A tyrosine stands on one of the helices of a bacterial type II toxin of the RelE/ParE family, offering a broad aromatic ring among smaller polar and charged neighbors. That toxin, or possibly one domain of it, was the target of a 114-residue nanobody, numbered here sequentially along its chain and not by an antibody scheme. All structures were modeled and none was measured, so every effect on binding should be read as a prediction.

Target sequence: MFRCTEIGTIGCQGRDCVTGKIVRVLFYRTANGREPVKEWLLSLSKDDRSLIGTDLKTVEYGWPLGMPLVRGFSGKANSDLWEVRSDLSGGRIARVIFTMFRGDMVLLNGFIKKTQRTPDQELKKARDRKKDLV

Starting nanobody: QVQLVESGGGLVQVGGSLRLSCVVSGSIPSHYNMGWYRQAPGKRREMVADIMGRGRKLYAGSVKGRFTISRDNAKKTSYLQMNNVKPEDTGVYYCRLISLDLYWGQGTQVTVSS

In silico complex, binder last:
Amino acid sequence: MFRCTEIGTIGCQGRDCVTGKIVRVLFYRTANGREPVKEWLLSLSKDDRSLIGTDLKTVEYGWPLGMPLVRGFSGKANSDLWEVRSDLSGGRIARVIFTMFRGDMVLLNGFIKKTQRTPDQELKKARDRKKDLV
Amino acid sequence: QVQLVESGGGLVQVGGSLRLSCVVSGSIPSHYNMGWYRQAPGKRREMVADIMGRGRKLYAGSVKGRFTISRDNAKKTSYLQMNNVKPEDTGVYYCRLISLDLYWGQGTQVTVSS
């Protein structure tokens, strides 16, 4: 099924030409074949999952993006890490930390907190998982 | 399915203002993000502004401070208020809705004249 508008599809080449995606979302997989971010998303309420999924899809079609939707991290240890920030009910903010790998958006860690700062342990988890790619 | 209809395009003088509207109809998802993109002749389509379902707004650097995106969920409408327009704002402006799928409108022409 062709989803691109006739006006916006001229010169559409390569990956996702039919859908207009800039990047694809992939889930990080552990050595045991688990996909922790996918499992986390499936554990959420339908509304929370839908809000986060809509924002992730917005990044798929609009990458690169910045604040307030997408944030990068400072420091060489956090090179090539970003997070998608989704507003949920009750003042909660979902964060999905990702990296770009071979032209795709690989989701490394997901969590929900009311605070604005990303906890160091969540960043460390994403860094460790990034090292597993390749 | 979802349909998007843009309106409000036309000719505007440099420094002037114009308001674009995008009305959403059809099988509208419960959560969706809206956006405005534009394409000048010979150039790629570029993001102008996005508005998330819960109100966060995102702007291209070239329009920040001049353009304002908004949405009226009861009317299922997104607006792009274009103030202090410049010649480089000339192009076809497309409304975009994103949820499970991506939908584009047909586009509305904006021409900035001196």

The tyrosine was the target's Y61, on a helical stretch that also carried L51, T54, D55, K57 and T58. The nanobody's CDR1 and CDR3 met this stretch, while its CDR2 reached a target loop bearing L65, P68 and L69 and a strand bearing R85, D87 and L88. A script chose replacements in the nanobody, and each trial was built on and compared with the current lead, initially the starting design.

In trial 1, M52->L in CDR2 was predicted to be beneficial. Both side chains rested against the target's L69, but the branched, less flexible leucine may have fitted that nonpolar neighbor at a smaller cost in motion. The binder's R56 also ceased to lie near the like charge of the target's R85. The variant became the current lead.

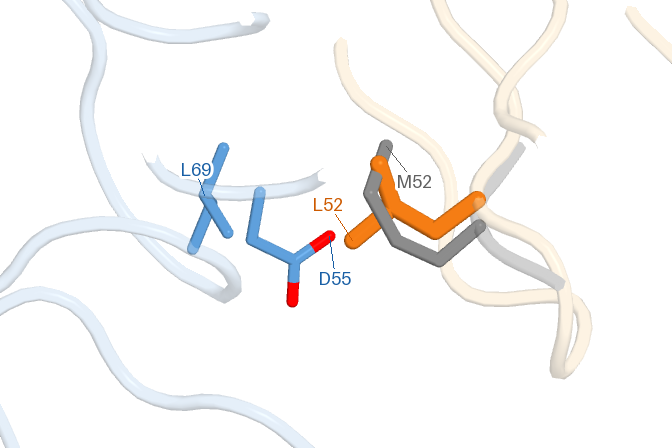
M52->L near the target's D55 and L69, with the old side chain in gray, the new one in orange and target residues in blue. In every panel, a dashed line is a polar contact in that particular model; the description keeps to bonds found in a majority of the models.

Trial 2 made L58->F in CDR2, and predicted affinity decreased. The leucine had touched the target's L65 and L69, whereas the ring lay against M67, P68 and L69. The binder's R56 lost its hydrogen bond to the backbone of target R85 and its packing against D87, and again approached the positive charge of R85. The bulkier ring seemed to have been accommodated at its neighbor's expense, and leucine was kept.

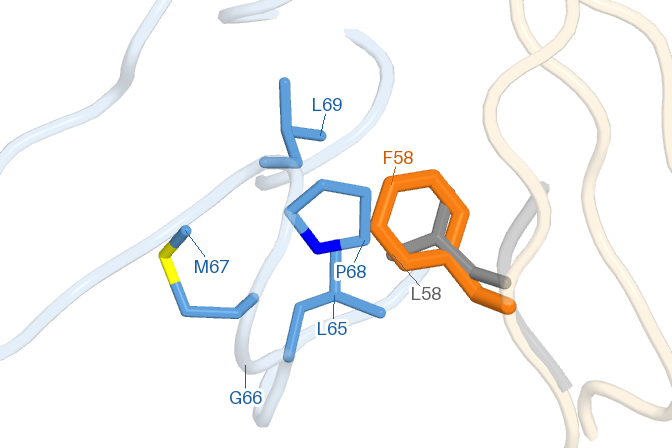
L58->F beside the target loop from L65 to L69.

The pairing of R54->G in CDR2 with I98->S in CDR3, in trial 3, was predicted to be neutral. Glycine gave up the arginine's contact with target D87. Serine exchanged the isoleucine's packing against target K57, T58 and Y61 for a hydrogen bond to T58, and in a shifted pose the binder's L102 reached K57. Gains and losses may have canceled, and neither replacement was carried forward.

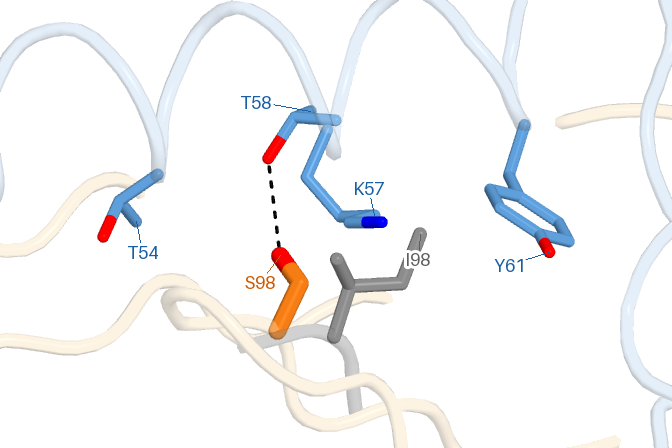
I98->S with the target's T54, K57, T58 and Y61.

With R96->E in CDR3, trial 4 brought a large decrease in predicted affinity. The arginine had only grazed the target's T58, yet the variant could not be placed reliably on the toxin. So faint a contact did not explain the result. Reversing the charge may have disturbed the conformation of CDR3 or the electrostatics of the binding face. The lead was unchanged.

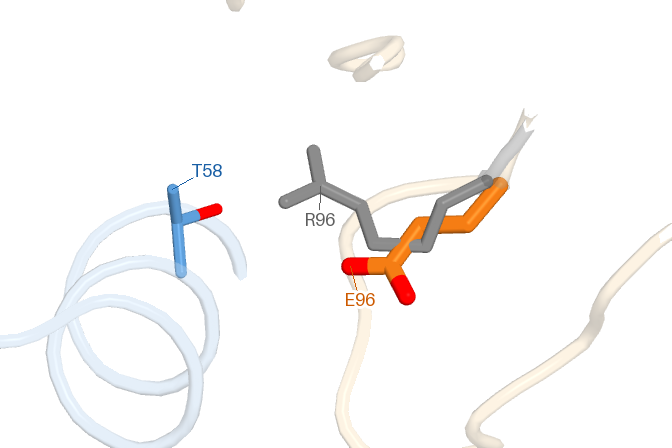
R96->E near the target's T58, with the variant laid onto the earlier design's pose.

R54->H, in trial 5, was predicted to be deleterious. Histidine preserved the arginine's packing against target D87 and added a hydrogen bond to its backbone. However, the pose shifted, and the binder's R56 lost its hydrogen bond to the backbone of target R85. The new bond apparently did not repay the rearrangement, so arginine stayed.

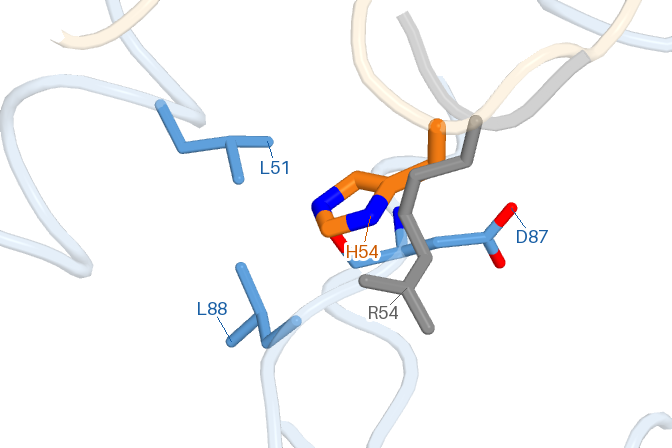
R54->H among the target's L51, D87 and L88.

Predicted affinity decreased sharply in trial 6, which made N33->G in CDR1. The asparagine had leaned on target T54 while hydrogen bonding to D55 and T58, a role suited to an amide that can both donate and accept. Glycine offered none of this and may also have loosened the loop. No dependable binding pose emerged, and the asparagine was retained.

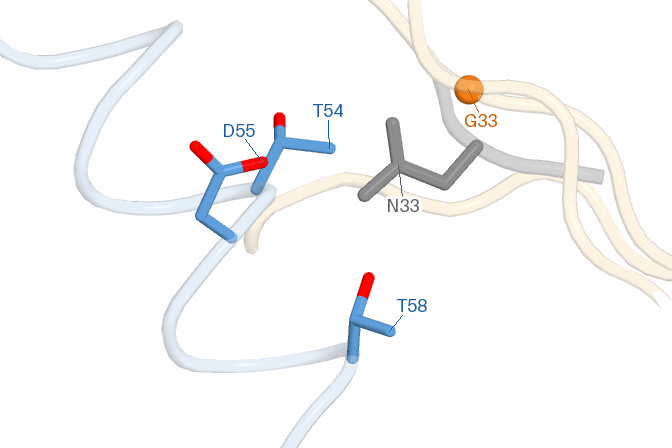
N33->G facing the target's T54, D55 and T58.

Trial 7 combined R56->M in CDR2 with L102->K in CDR3 and was predicted to be strongly deleterious. The arginine had formed a salt bridge with target D87, packed against it and P68, and hydrogen bonded to the backbones of P68 and R85. Methionine could not reproduce those polar interactions, while lysine put a charge where leucine had met the target's Y61. The model found no trustworthy pose, and either change could have been responsible. Both were discarded.

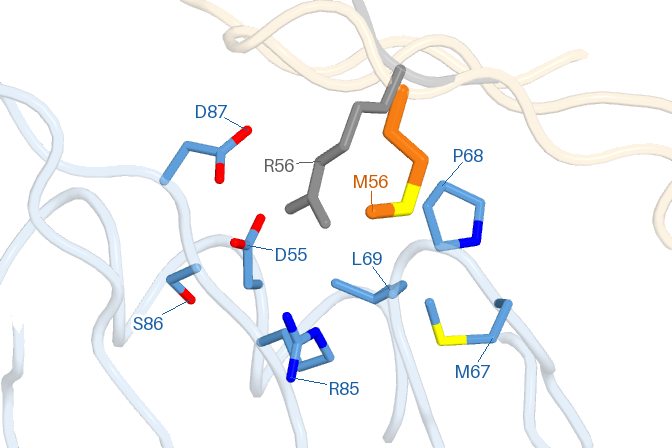
R56->M near the target's P68, R85 and D87, with the variant laid onto the earlier design's pose.

When trial 8 introduced R56->D and L58->G, predicted affinity decreased. The nanobody adopted a different pose in which neither new residue kept a consistent hold on the toxin. In the former pose, aspartate would have faced the like charge of target D87, and glycine would have abandoned the leucine's contacts with target L65 and L69. Either could have displaced CDR2, and the lead remained as it was.

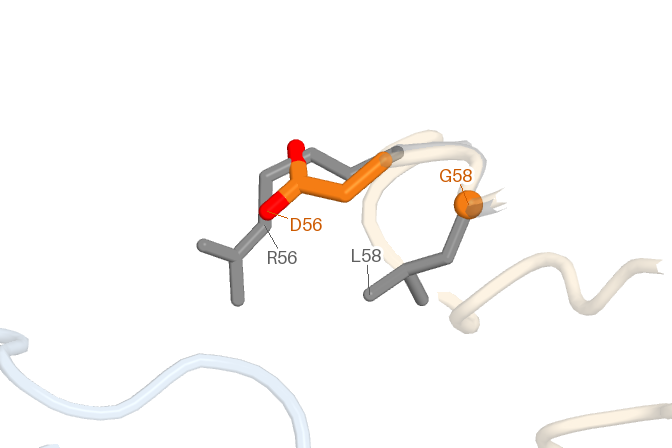
R56->D and L58->G, with the old binder laid onto the new pose and no target residue close enough to be drawn.

Trial 9 paired H31->F in CDR1 with R54->L, and predicted affinity increased. Phenylalanine kept the histidine's contact with target L51 and extended to D47. Leucine lay against target L51, D87 and L88, where arginine had touched only D87. The pose shifted, removing the packing of binder L52, R56 and I98 against target L69, D87 and Y61, respectively. Better nonpolar cover around the target's L51 and L88 plausibly outweighed those losses, although the two replacements could not be credited separately. Both entered the current lead.

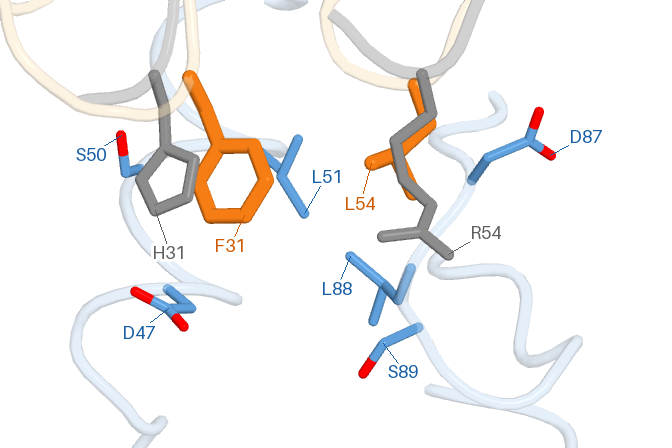
H31->F and R54->L around the target's D47, L51, D87 and L88.

N33->L and R96->N, made together in trial 10, were predicted to be highly deleterious. Leucine was about the size of the asparagine it replaced but could not hydrogen bond to target D55 or T58, and the binder also lost the arginine that skimmed T58. The complex could no longer be modeled with confidence. Both positions had been sensitive on their own, so neither could be singled out, and the pair was dropped.

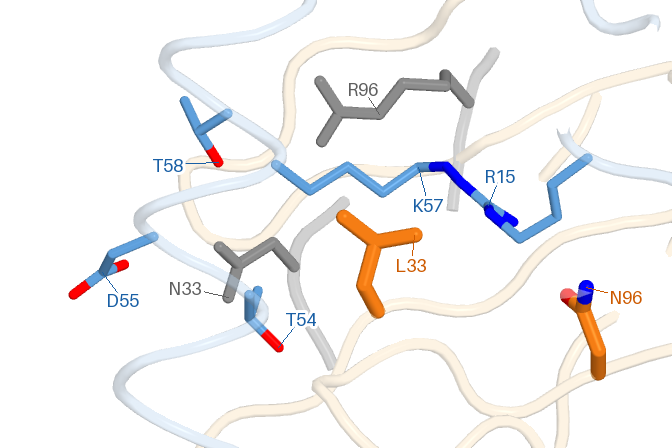
N33->L and R96->N with the target's R15, T54, D55, K57 and T58.

Trial 11, S99->A in CDR3, left predicted affinity essentially unchanged. Serine and alanine alike only brushed the target's T54 and K57, although the pose moved. The hydroxyl appeared to contribute little, and the current lead kept its serine.

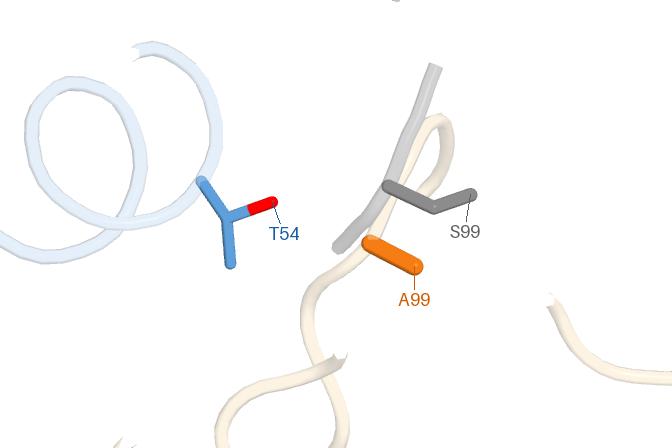
S99->A near the target's T54.

A steep decrease in predicted affinity followed R56->H and I98->Q in trial 12. Histidine, shorter and mostly uncharged, was a poor substitute for the arginine's salt bridge to target D87 and its bonds to the target backbone. Glutamine put a polar amide where isoleucine had nestled against target T54, K57 and T58. With no credible pose to examine, the two effects could not be separated, and neither change was kept.

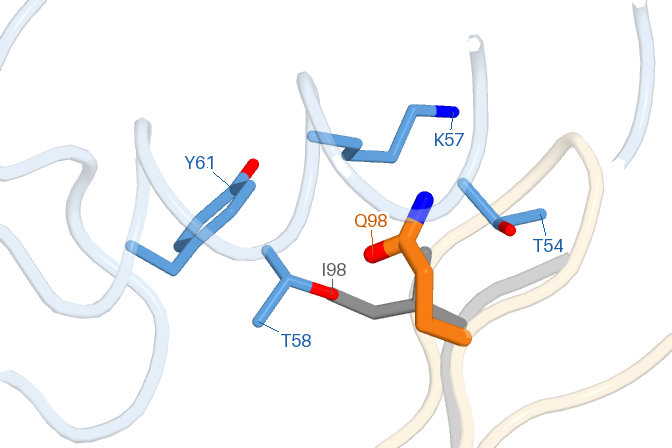
I98->Q by the target's T54, K57, T58 and Y61, with the variant laid onto the earlier design's pose.

In trial 13, the CDR3 replacements L100->E and L102->I were predicted to be beneficial. The local contacts were unchanged: binder position 100 still hydrogen bonded through its backbone to target K57, and position 102 still lay against target Y61. Glutamate may have suited the nearby lysine's charge, but no salt bridge was seen. The visible gains came from a shift in pose, which brought framework Y37 against target G62 and let framework R45 hydrogen bond to the backbone of target G20. This pair joined the current lead.

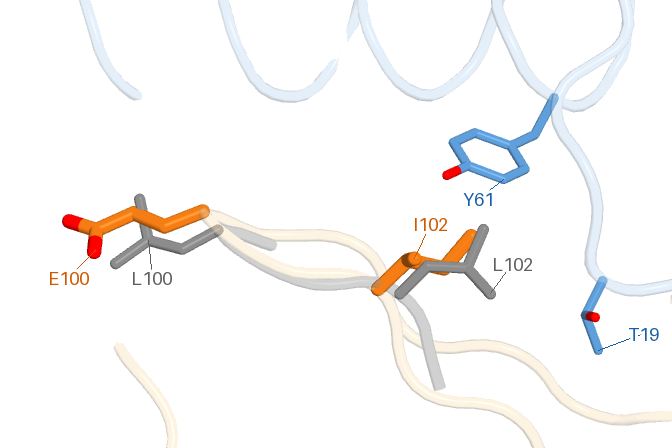
L100->E and L102->I with the target's T19 and Y61.

Trial 14 made N33->D and R96->P, and predicted affinity decreased greatly. Aspartate kept the asparagine's shape but could no longer donate a side-chain hydrogen bond, and it would have set a negative charge beside target D55. Proline removed the arginine near target T58 and may have distorted the base of CDR3. Either could account for the absence of a well-defined pose, and the lead was retained.

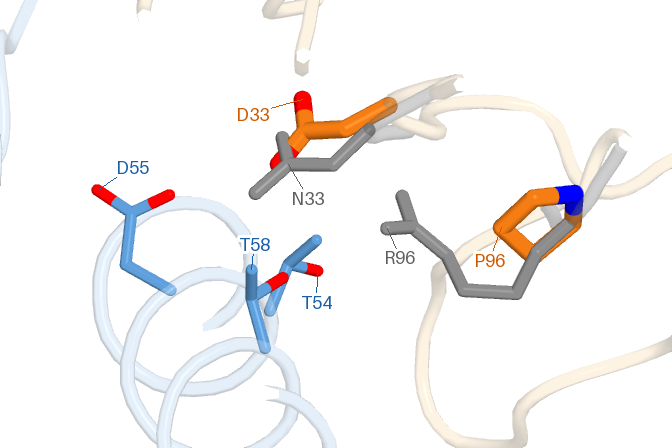
N33->D and R96->P near the target's T54, D55 and T58, with the variant laid onto the earlier design's pose.

The combination of L52->V and I102->L in trial 15 was predicted to be deleterious. Binder position 52, which had regained contact with target L69 in the current lead, kept it as valine, and position 102 stayed against target Y61. The binder's S99 even gained a backbone hydrogen bond to target K57, and its R56 moved clear of the charge on target R85. The contacts therefore did not explain the loss, though subtler differences in fit might. The pair was set aside.

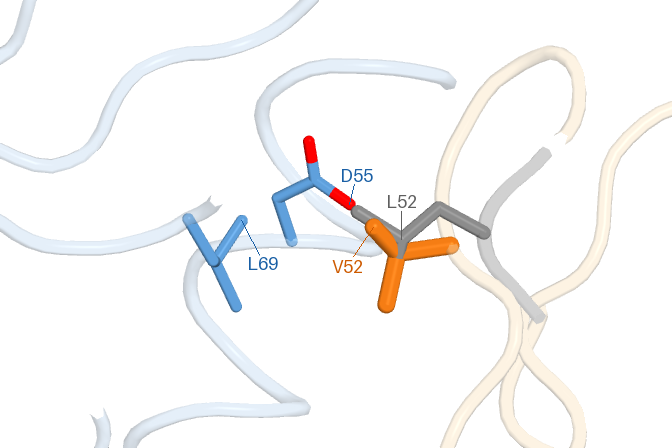
L52->V beside the target's D55 and L69.

Predicted affinity decreased with R56->L in trial 16. Leucine still touched target P68 but lost the salt bridge and packing with D87. As the pose shifted, framework Y37, R45 and M47 lost their contacts with target G62, G20 and L65, respectively. This single replacement suggested that the arginine helped set the orientation of the whole nanobody, and was worth keeping despite the like charge of target R85 nearby.

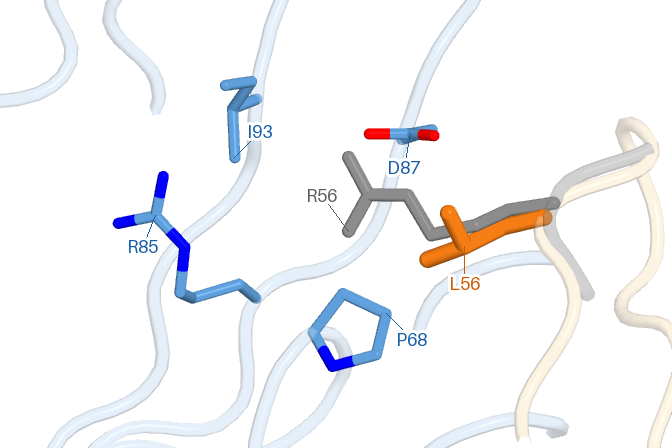
R56->L among the target's P68, R85, D87 and I93.

In trial 17, D50->Y and K57->Y in the binder's CDR2 were predicted to be deleterious. The first tyrosine pressed against target T58, which aspartate had scarcely reached, while the second remained as marginal to target P68 as the lysine had been. The pose shifted, binder S99 and I102 gained contacts with the target's K57, and binder R56 drew away from target R85. These apparent gains did not account for the outcome, although a bulky ring may have crowded the polar surface around T58. Neither tyrosine was adopted.

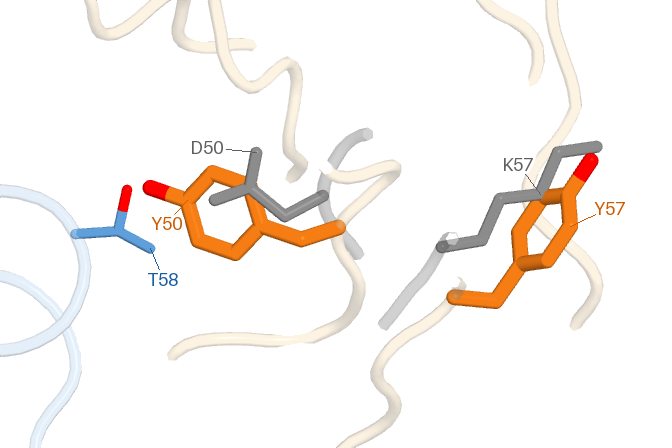
The binder's D50->Y and K57->Y, with the target's T58.

The best design overall was the lead from trial 13, carrying H31->F, M52->L, R54->L, L100->E and L102->I. Its predicted affinity was far higher than that of the starting nanobody, and its interface was modeled with confidence.

Final nanobody: QVQLVESGGGLVQVGGSLRLSCVVSGSIPSFYNMGWYRQAPGKRREMVADILGLGRKLYAGSVKGRFTISRDNAKKTSYLQMNNVKPEDTGVYYCRLISEDIYWGQGTQVTVSS

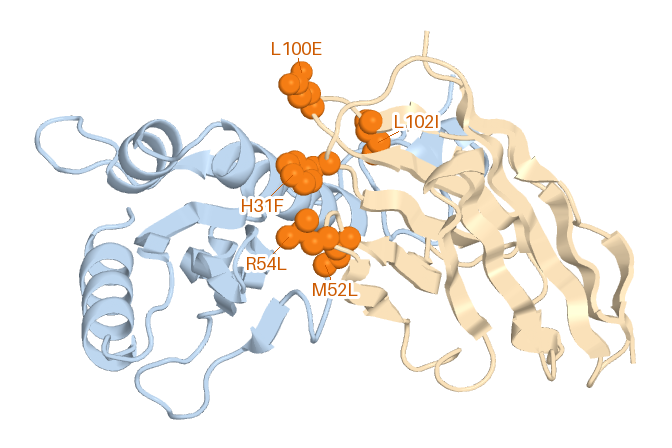
The whole final complex, with the target in pale blue, the binder in pale orange and side chains that differ from the start as orange spheres.

In this complex the framework also covered a broad surface. Its Q39, R45, W104 and G105 made hydrogen bonds that largely involved the backbone of the target segment from C12 to G20, while its Y94 lay against target R15 and V18. These binder positions were never varied, so their importance was untested.

For this target, the predictions favored polar anchors flanked by well-fitted nonpolar side chains. The anchors were binder N33, whose neutral amide served target D55 and T58, and binder R56, whose long, charged side chain reached target D87. Binder R96 was also best preserved, despite making little direct contact. Around them, the favored binder residues were phenylalanine at 31 with leucine at 54 over target L51 and L88, leucines at 52 and 58 against the loop bearing target L69, and isoleucine at 98 along the helix. Glutamate at 100 was favored together with isoleucine at 102, the latter against target Y61, while position 99 accepted serine or alanine. The predictions weighed against replacing N33, R56 or R96, against histidine at 54, and against aromatic bulk at 58 or at 50 and 57 together. They also warned against judging a replacement by its added contacts alone, since several variants gained contacts while their predicted affinity decreased.